# Side chains at the interface of a TusB minibinder

The target was the sulfur relay protein TusB/DsrH from Acinetobacter, possibly represented here by a single domain.

Target sequence: MENQIYLIQSDYLKTQIHLSSLSQIADKTDPIILMGEAALHYNSSSLHIFENVYVLQADKLLVNMEMLPSNLKFIDYQQFAKIILQSKHCIRLN

The design meeting it was a helical minibinder of 84 residues.

Starting binder sequence: MSEEAVEKIEYLLRLFSRILSRHLRRARREVKEKAGDKEAVKEVIERFKKEVKSLQQLFAESFEGVLKEEEEEEEEEEEEEEEQ

A model of the two together, with the target as the first chain:
Amino acid sequence: MENQIYLIQSDYLKTQIHLSSLSQIADKTDPIILMGEAALHYNSSSLHIFENVYVLQADKLLVNMEMLPSNLKFIDYQQFAKIILQSKHCIRLN
Amino acid sequence: MSEEAVEKIEYLLRLFSRILSRHLRRARREVKEKAGDKEAVKEVIERFKKEVKSLQQLFAESFEGVLKEEEEEEEEEEEEEEEQ
């Protein structure tokens, strides 16, 4: 069964709305990728249910490593491409 | 300061400014929309104040992280030179 991949590329304010909606529609196993300023929501309670939350290494400076959730992993662009190519269904929320 | 650290700080400053501008525009719009209701305007202002304070804290942590990482790299380089 193929997972649905969610790319969150929205601005800081809009990202909160997207994450609330996402917790209602996404499966716990669906990869969630926070890109750009959306990564500032890395510690959102809406993300706690997901098994795989990803932030790009380029956005690592936006994450407080002392507050890092256990379900969050950093990925480089090669790993990002691999995740996207392994799934044929990617939904971009911007 | 390394060029890499300076670039990270410049990025954080631009990002902070961009997000802050969005908060300001939202607050301005809401105040105009609710101008006839003094209590609603007060709520908009209180929300804005809390949002800006939270944003400032997030970016303060990010700035400190960049500076701390730079200091650790300098200490490592000095230790290597002293061992030679």

The site on the target comprised the helical residues Y12, L13, Q16, E37, L40, L61 and L62, together with N43 and the stretch from V63 to E66 in loops. All structures and outcomes here came from a structural model, so the effects are plausible predictions that no measurement has verified.

Each variant was made from the best design so far, called the baseline, and compared with it. Replacements always refer to binder positions.

## The first helix, facing target E37, L61 and L62

The first replacement was L to F at position 15, where the leucine lay against the target's E37 and L62. The variant scored below the baseline. The model could not place it confidently on the target, so its contacts were unknown, but a rigid aromatic ring may have been too bulky for the space.

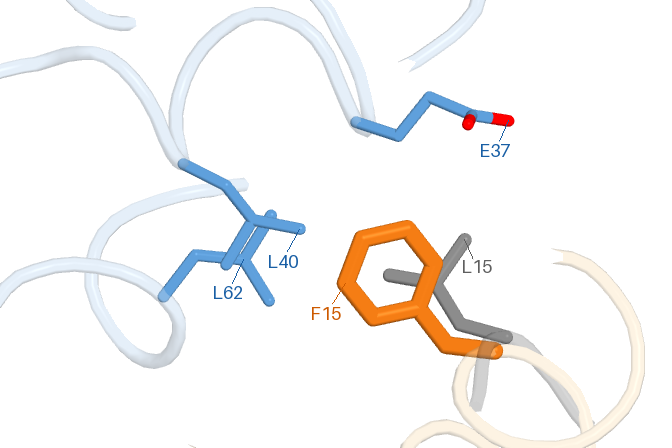
L to F at position 15, laid onto the earlier design's pose near target E37, L40 and L62, with the old side chain gray, the new one orange and target residues blue. Each close-up shows one of several predicted models, with close polar atoms joined by dashes; the text goes by what most predictions agree on, which may be fewer bonds.

Binder R18 formed a salt bridge with target E37. Changing R to H at position 18 was predicted to be deleterious, and no reliable pose emerged. Histidine is shorter and mostly uncharged at neutral pH, so it probably could not maintain the bridge.

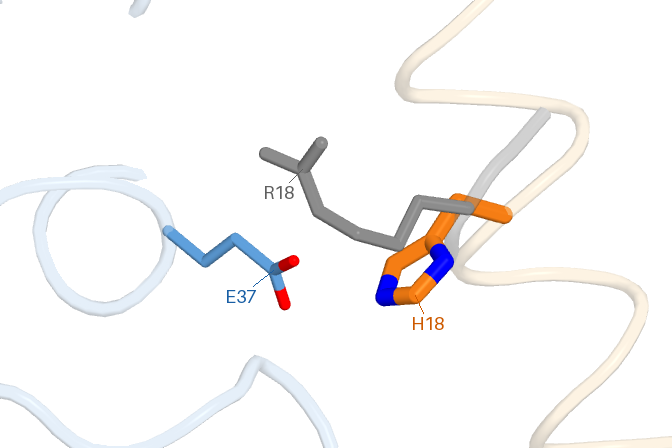
R to H at position 18, beside target E37.

Next came Y to L at position 11, whose ring rested on target L61. The calculation disfavored it and left the binder's placement uncertain. Leucine is hydrophobic too, but may have lacked the reach and broad face of tyrosine.

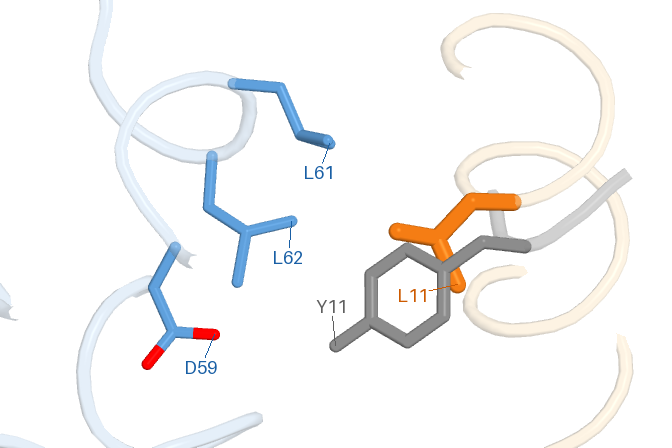
Y to L at position 11, with target D59, L61 and L62.

Target L61 also touched the lysine affected by K to R at position 8. This variant scored below the baseline, again without a dependable pose. The positive charge was preserved, and the contacts offered no explanation. The starting design remained the baseline.

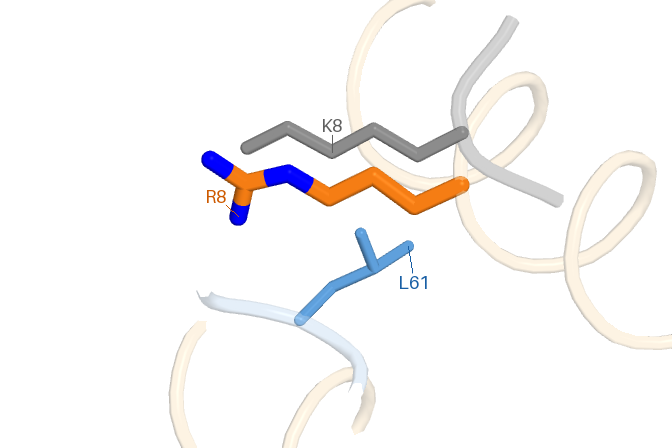
K to R at position 8, near target L61.

## The second helix, from target Y12 to E66

On the second helix, S to L at position 62 replaced a serine that hydrogen-bonded to the backbone of target L61. The modelled interface improved, and this variant became the baseline. The new leucine nestled against the target's own L62, and binder L58 gained contact with target L40. On the first helix, K8 lost touch with target L61, and L15 with target L62. Burying hydrophobic surface here was apparently worth more than the serine's hydrogen bond.

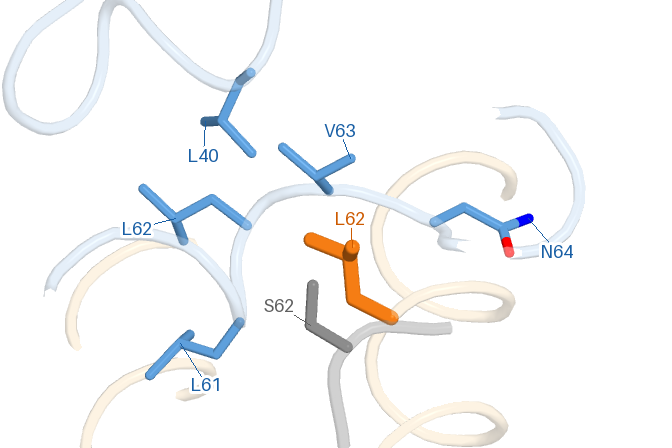
S to L at position 62, among target L40, L61, L62, V63 and N64.

One variant combined L to A at position 55 with K to Q at position 68. The leucine had leaned on target Y12, and the lysine had formed a salt bridge with target E66. The pair scored far below the baseline, and the model found no convincing placement. Alanine offers little packing surface and glutamine has no charge, so either loss, or both, could have been responsible.

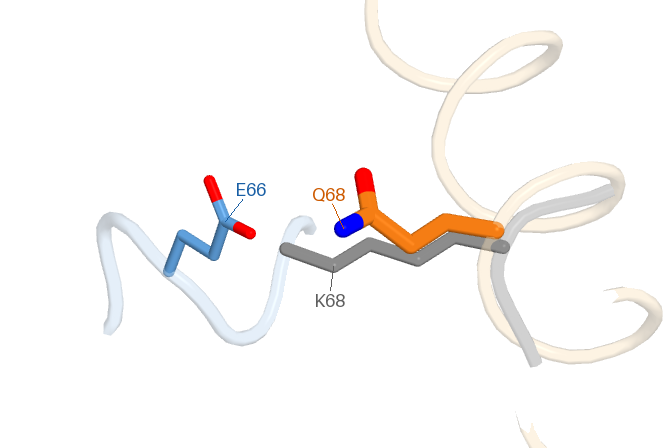
K to Q at position 68, near target E66.

With G to take its place, the binder leucine touching target L62 was changed again: L to G at position 62. This was predicted to destabilize the complex. Glycine made no lasting target contact, and binder E61 lost its hydrogen bond to target N64. The result fitted a need for hydrophobic bulk here, although glycine's flexibility may also have loosened the helix.

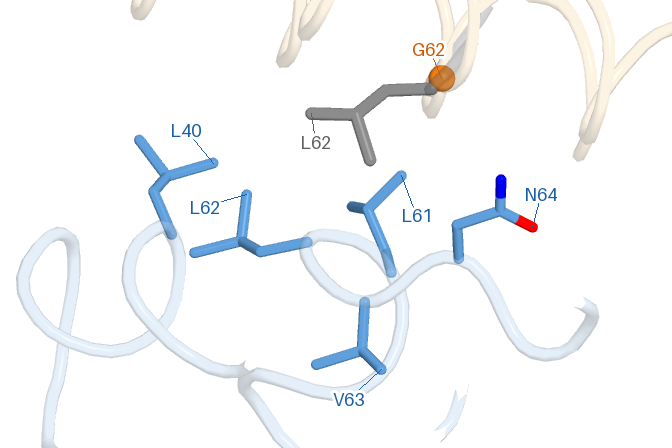
L to G at position 62, with target L40, L61, L62, V63 and N64.

Binder L58 lay across target Y12 and L40. The replacement L to N at position 58 was predicted to be neutral and was not kept. Asparagine only grazed target L40, but binder L15 regained target L62, and binder L62 reached target V63. Those gains may have offset the lost packing.

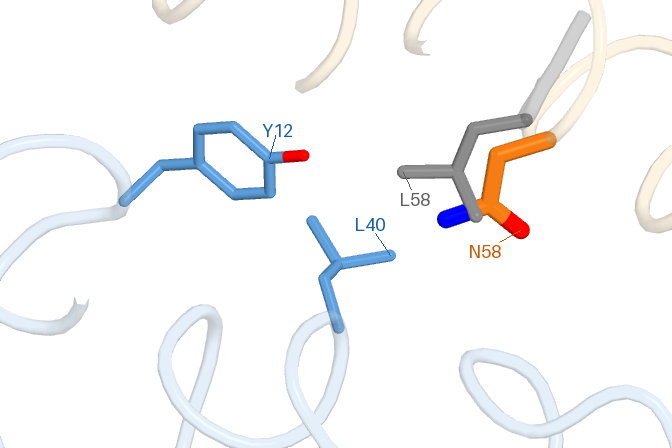
L to N at position 58, between target Y12 and L40.

## The arginines beside target E37

Back on the first helix, R to Y at position 18 altered the arginine paired with target E37. The modelled interface deteriorated. Tyrosine made only marginal contact with the glutamate. Together with the histidine result, this suggested that the position needed a long, positively charged side chain.

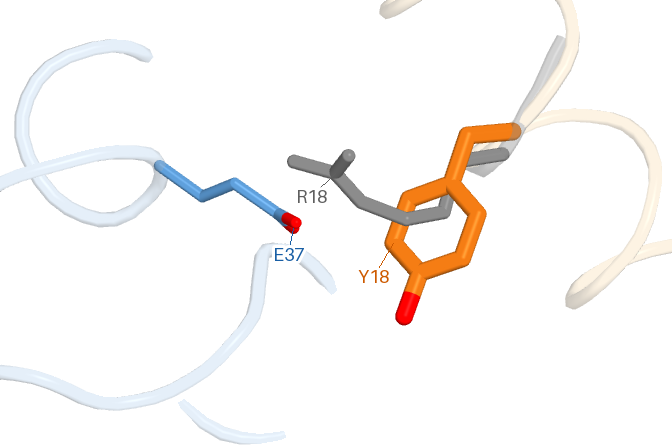
R to Y at position 18, beside target E37.

One helical turn along, binder R22 also bridged to target E37 and touched target D11 and L13. The calculation favored R to A at position 22, which was carried forward. Alanine merely brushed target L13, so new contacts did not explain the gain. Perhaps R18 already satisfied the glutamate, making another arginine costly to hold in place; alanine also suits a helix well.

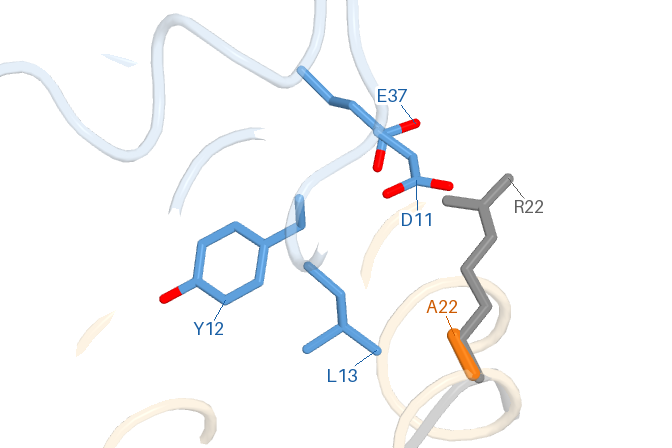
R to A at position 22, with target D11, Y12, L13 and E37.

## Around target Y12, L40 and N43

The leucine spanning target Y12 and L40 was exchanged again, this time L to K at position 58. The variant scored above the baseline and took its place. Lysine preserved that packing and added hydrogen bonds to target N43 and the backbone of target L40. Its hydrocarbon stem likely did the leucine's job while its amino group reached polar partners. Binder L15 also met target L62, and binder L62 met target V63, but the neutral asparagine variant had shown those same gains.

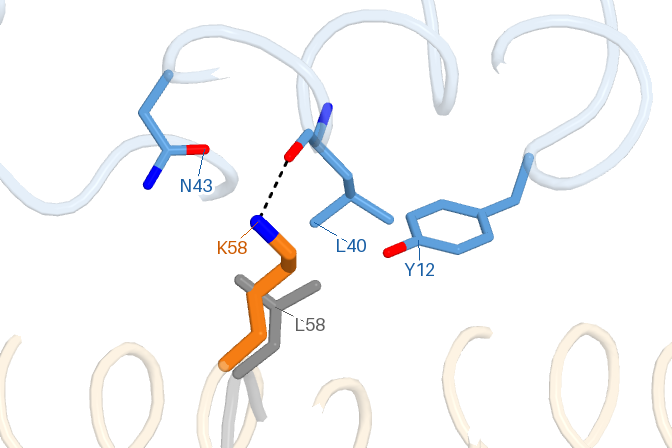
L to K at position 58, with target Y12, L40 and N43.

From there, K to R at position 58 changed the residue now engaging target Y12, L40 and N43. The replacement was predicted to be deleterious. Arginine kept the hydrogen bond to the target backbone but lost the packing and the bond to N43, while binder L62 parted from target V63. Positive charge alone seemed insufficient, and the broad guanidinium group probably fitted less well than lysine's compact tip.

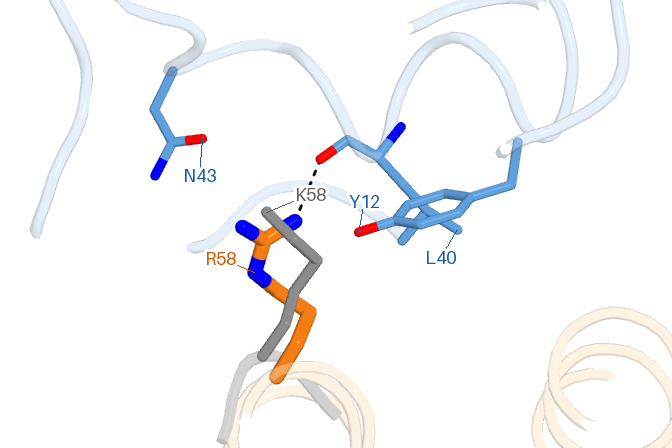
K to R at position 58, with target Y12, L40 and N43.

## The target's V63 to E66 loop and the interface margins

Another variant paired K to R at position 50 with G to Q at position 65. Neither original residue had a consistent target contact. Together they were predicted to stabilize the complex, and both entered the baseline. Binder R50 still had no steady partner, whereas Q65 hydrogen-bonded to the backbone of target V63 and M65 and lay against M65. An amide is well suited to exposed loop backbone, making glutamine the likelier contributor, but neither replacement was tried alone.

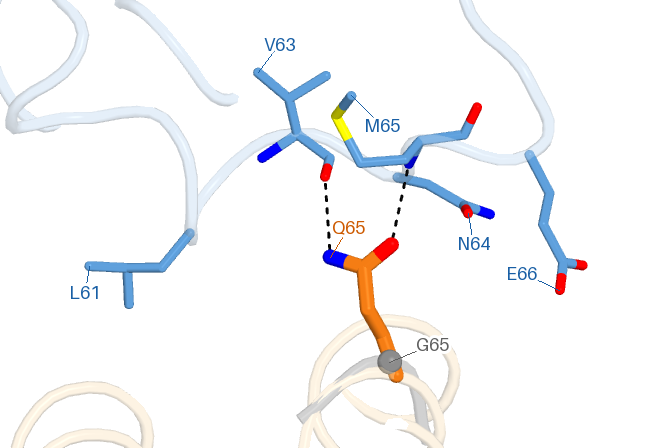
G to Q at position 65, along target L61 and V63 to E66.

The replacement F to Y at position 16 involved a residue with no regular contact with the target. The modelled interface was essentially unchanged, and the baseline stood. Tyrosine did not engage the target either, so its hydroxyl presumably had little to offer.

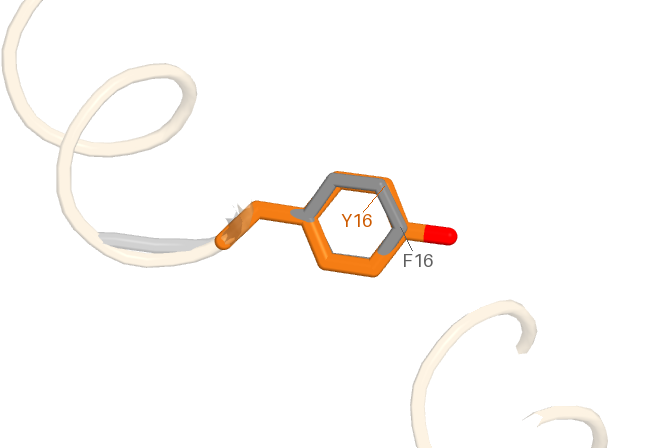
F to Y at position 16, with no target residue close enough to be drawn.

At the edge of the site, binder E51 just reached target Q16. Changing E to M at position 51 was disfavored by the calculation. Methionine only skimmed target L13, and binder R26 lost its contact with that leucine. A hydrophobic side chain may have found too little to bury here, though such faint contacts made the reason uncertain.

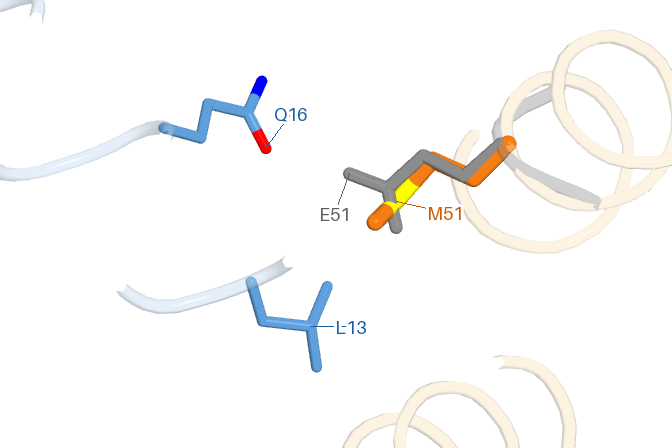
E to M at position 51, near target L13 and Q16.

Two replacements came together in L to K at position 55 and E to H at position 61. The leucine had rested on target Y12, and the glutamate had hydrogen-bonded to target N64. This combination scored below the baseline. Binder K55 still lay against Y12 and added a hydrogen bond to it, while H61 scarcely reached N64. Binder Y11 gained target L62, but H23 lost target Y12, and K58 lost its packing on target Y12 and L40. Disturbed packing around the tyrosine or the missing bond to N64 could each have mattered, and their effects could not be separated.

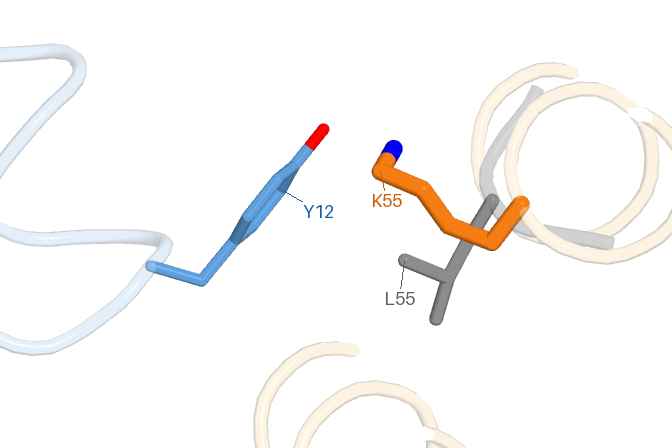
L to K at position 55, beside target Y12.

Binder Q65 held the backbone of target V63 and M65 and touched the methionine. With Q to Y at position 65, the modelled interface deteriorated. The ring lay against target M65 and E66, but the hydrogen bonds were gone. This loop seemed to reward an amide more than aromatic surface.

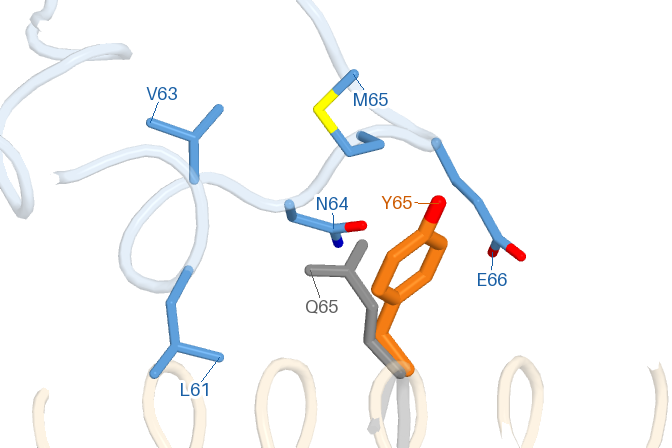
Q to Y at position 65, along target L61 and V63 to E66.

## The leucines of the first helix

Binder L12 sat against target L61. The calculation was indifferent to L to I at position 12, so leucine stayed. Isoleucine made only light contact with target L61, and binder L62 lost target V63. The position apparently tolerated a change in branching.

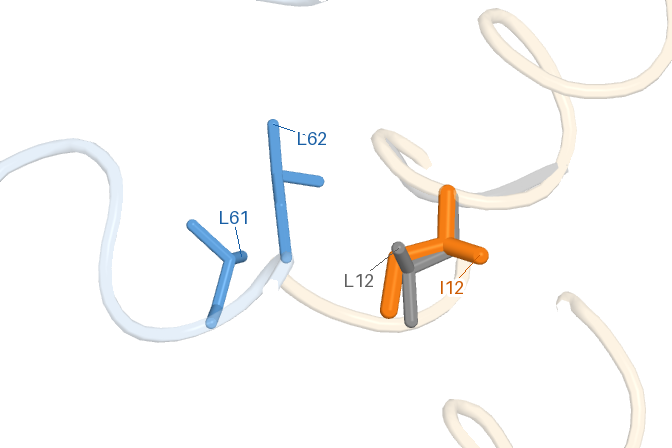
L to I at position 12, near target L61 and L62.

In this baseline, binder L15 touched target E37, L40 and L62. Replacing L to Y at position 15 was predicted to destabilize the complex. Tyrosine kept target E37 and L62 but lost L40, while binder I19 gained target E37 and binder L62 gained target N64. As with phenylalanine, a flat ring seemed to fit this spot less well than leucine.

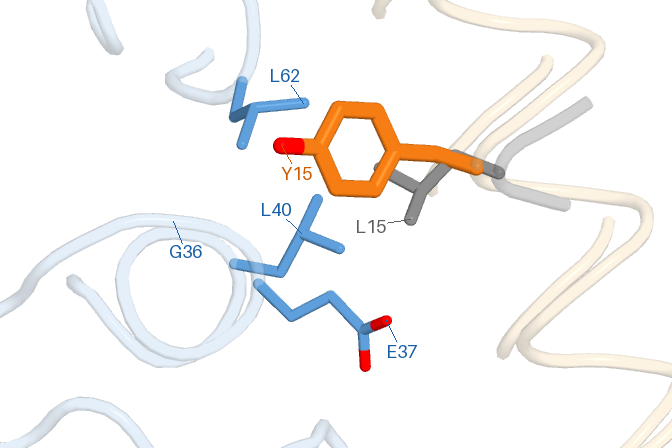
L to Y at position 15, with target G36, E37, L40 and L62.

## What the predictions favor at this site

The best design overall carried S to L at position 62, R to A at position 22, L to K at position 58, K to R at position 50 and G to Q at position 65. It scored far above the starting design, and its interface was predicted with confidence.

Final binder sequence: MSEEAVEKIEYLLRLFSRILSAHLRRARREVKEKAGDKEAVKEVIERFKREVKSLQQKFAELFEQVLKEEEEEEEEEEEEEEEQ

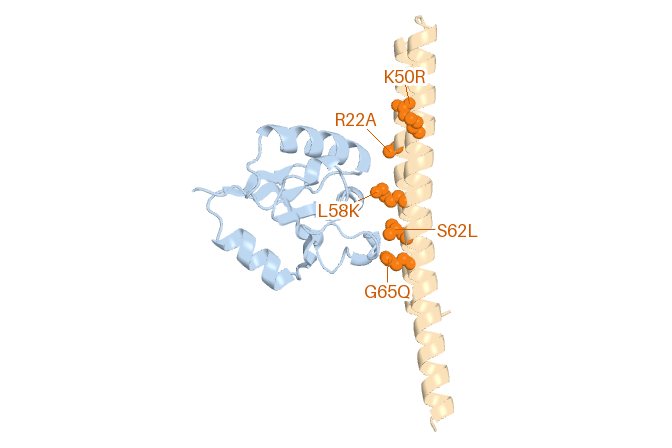
The whole final complex, with the target pale blue, the binder pale orange and side chains that differ from the start as orange spheres.

The predictions favored a hydrophobic center. Binder L15 met target E37, L40 and L62, binder L62 covered target L62 and V63, and binder Y11 and L12 rested on target L61, with isoleucine tolerated at position 12. Binder I19, H23 and L55 surrounded target Y12, F59 met target L40, and H23 and R26 met target L13, although none of this latter group was varied alone.

Around that center, the calculation preferred polar side chains with the right reach. Position 18 wanted arginine for target E37, while position 22 did better with alanine. Position 58 suited lysine, which combined packing with a bond to the backbone of target L40; its bond to N43 did not persist in the final model. Position 65 suited glutamine, facing the target's loop backbone. Binder E61 and K68 paired with target N64 and E66, but were only changed alongside position 55.

The predictions argued against aromatic rings at binder positions 15, 18 and 65, glycine at 62, leucine at 11 and methionine at 51. Even exchanging lysine for arginine was disfavored at positions 8 and 58, so matching charge was no guarantee of matching fit.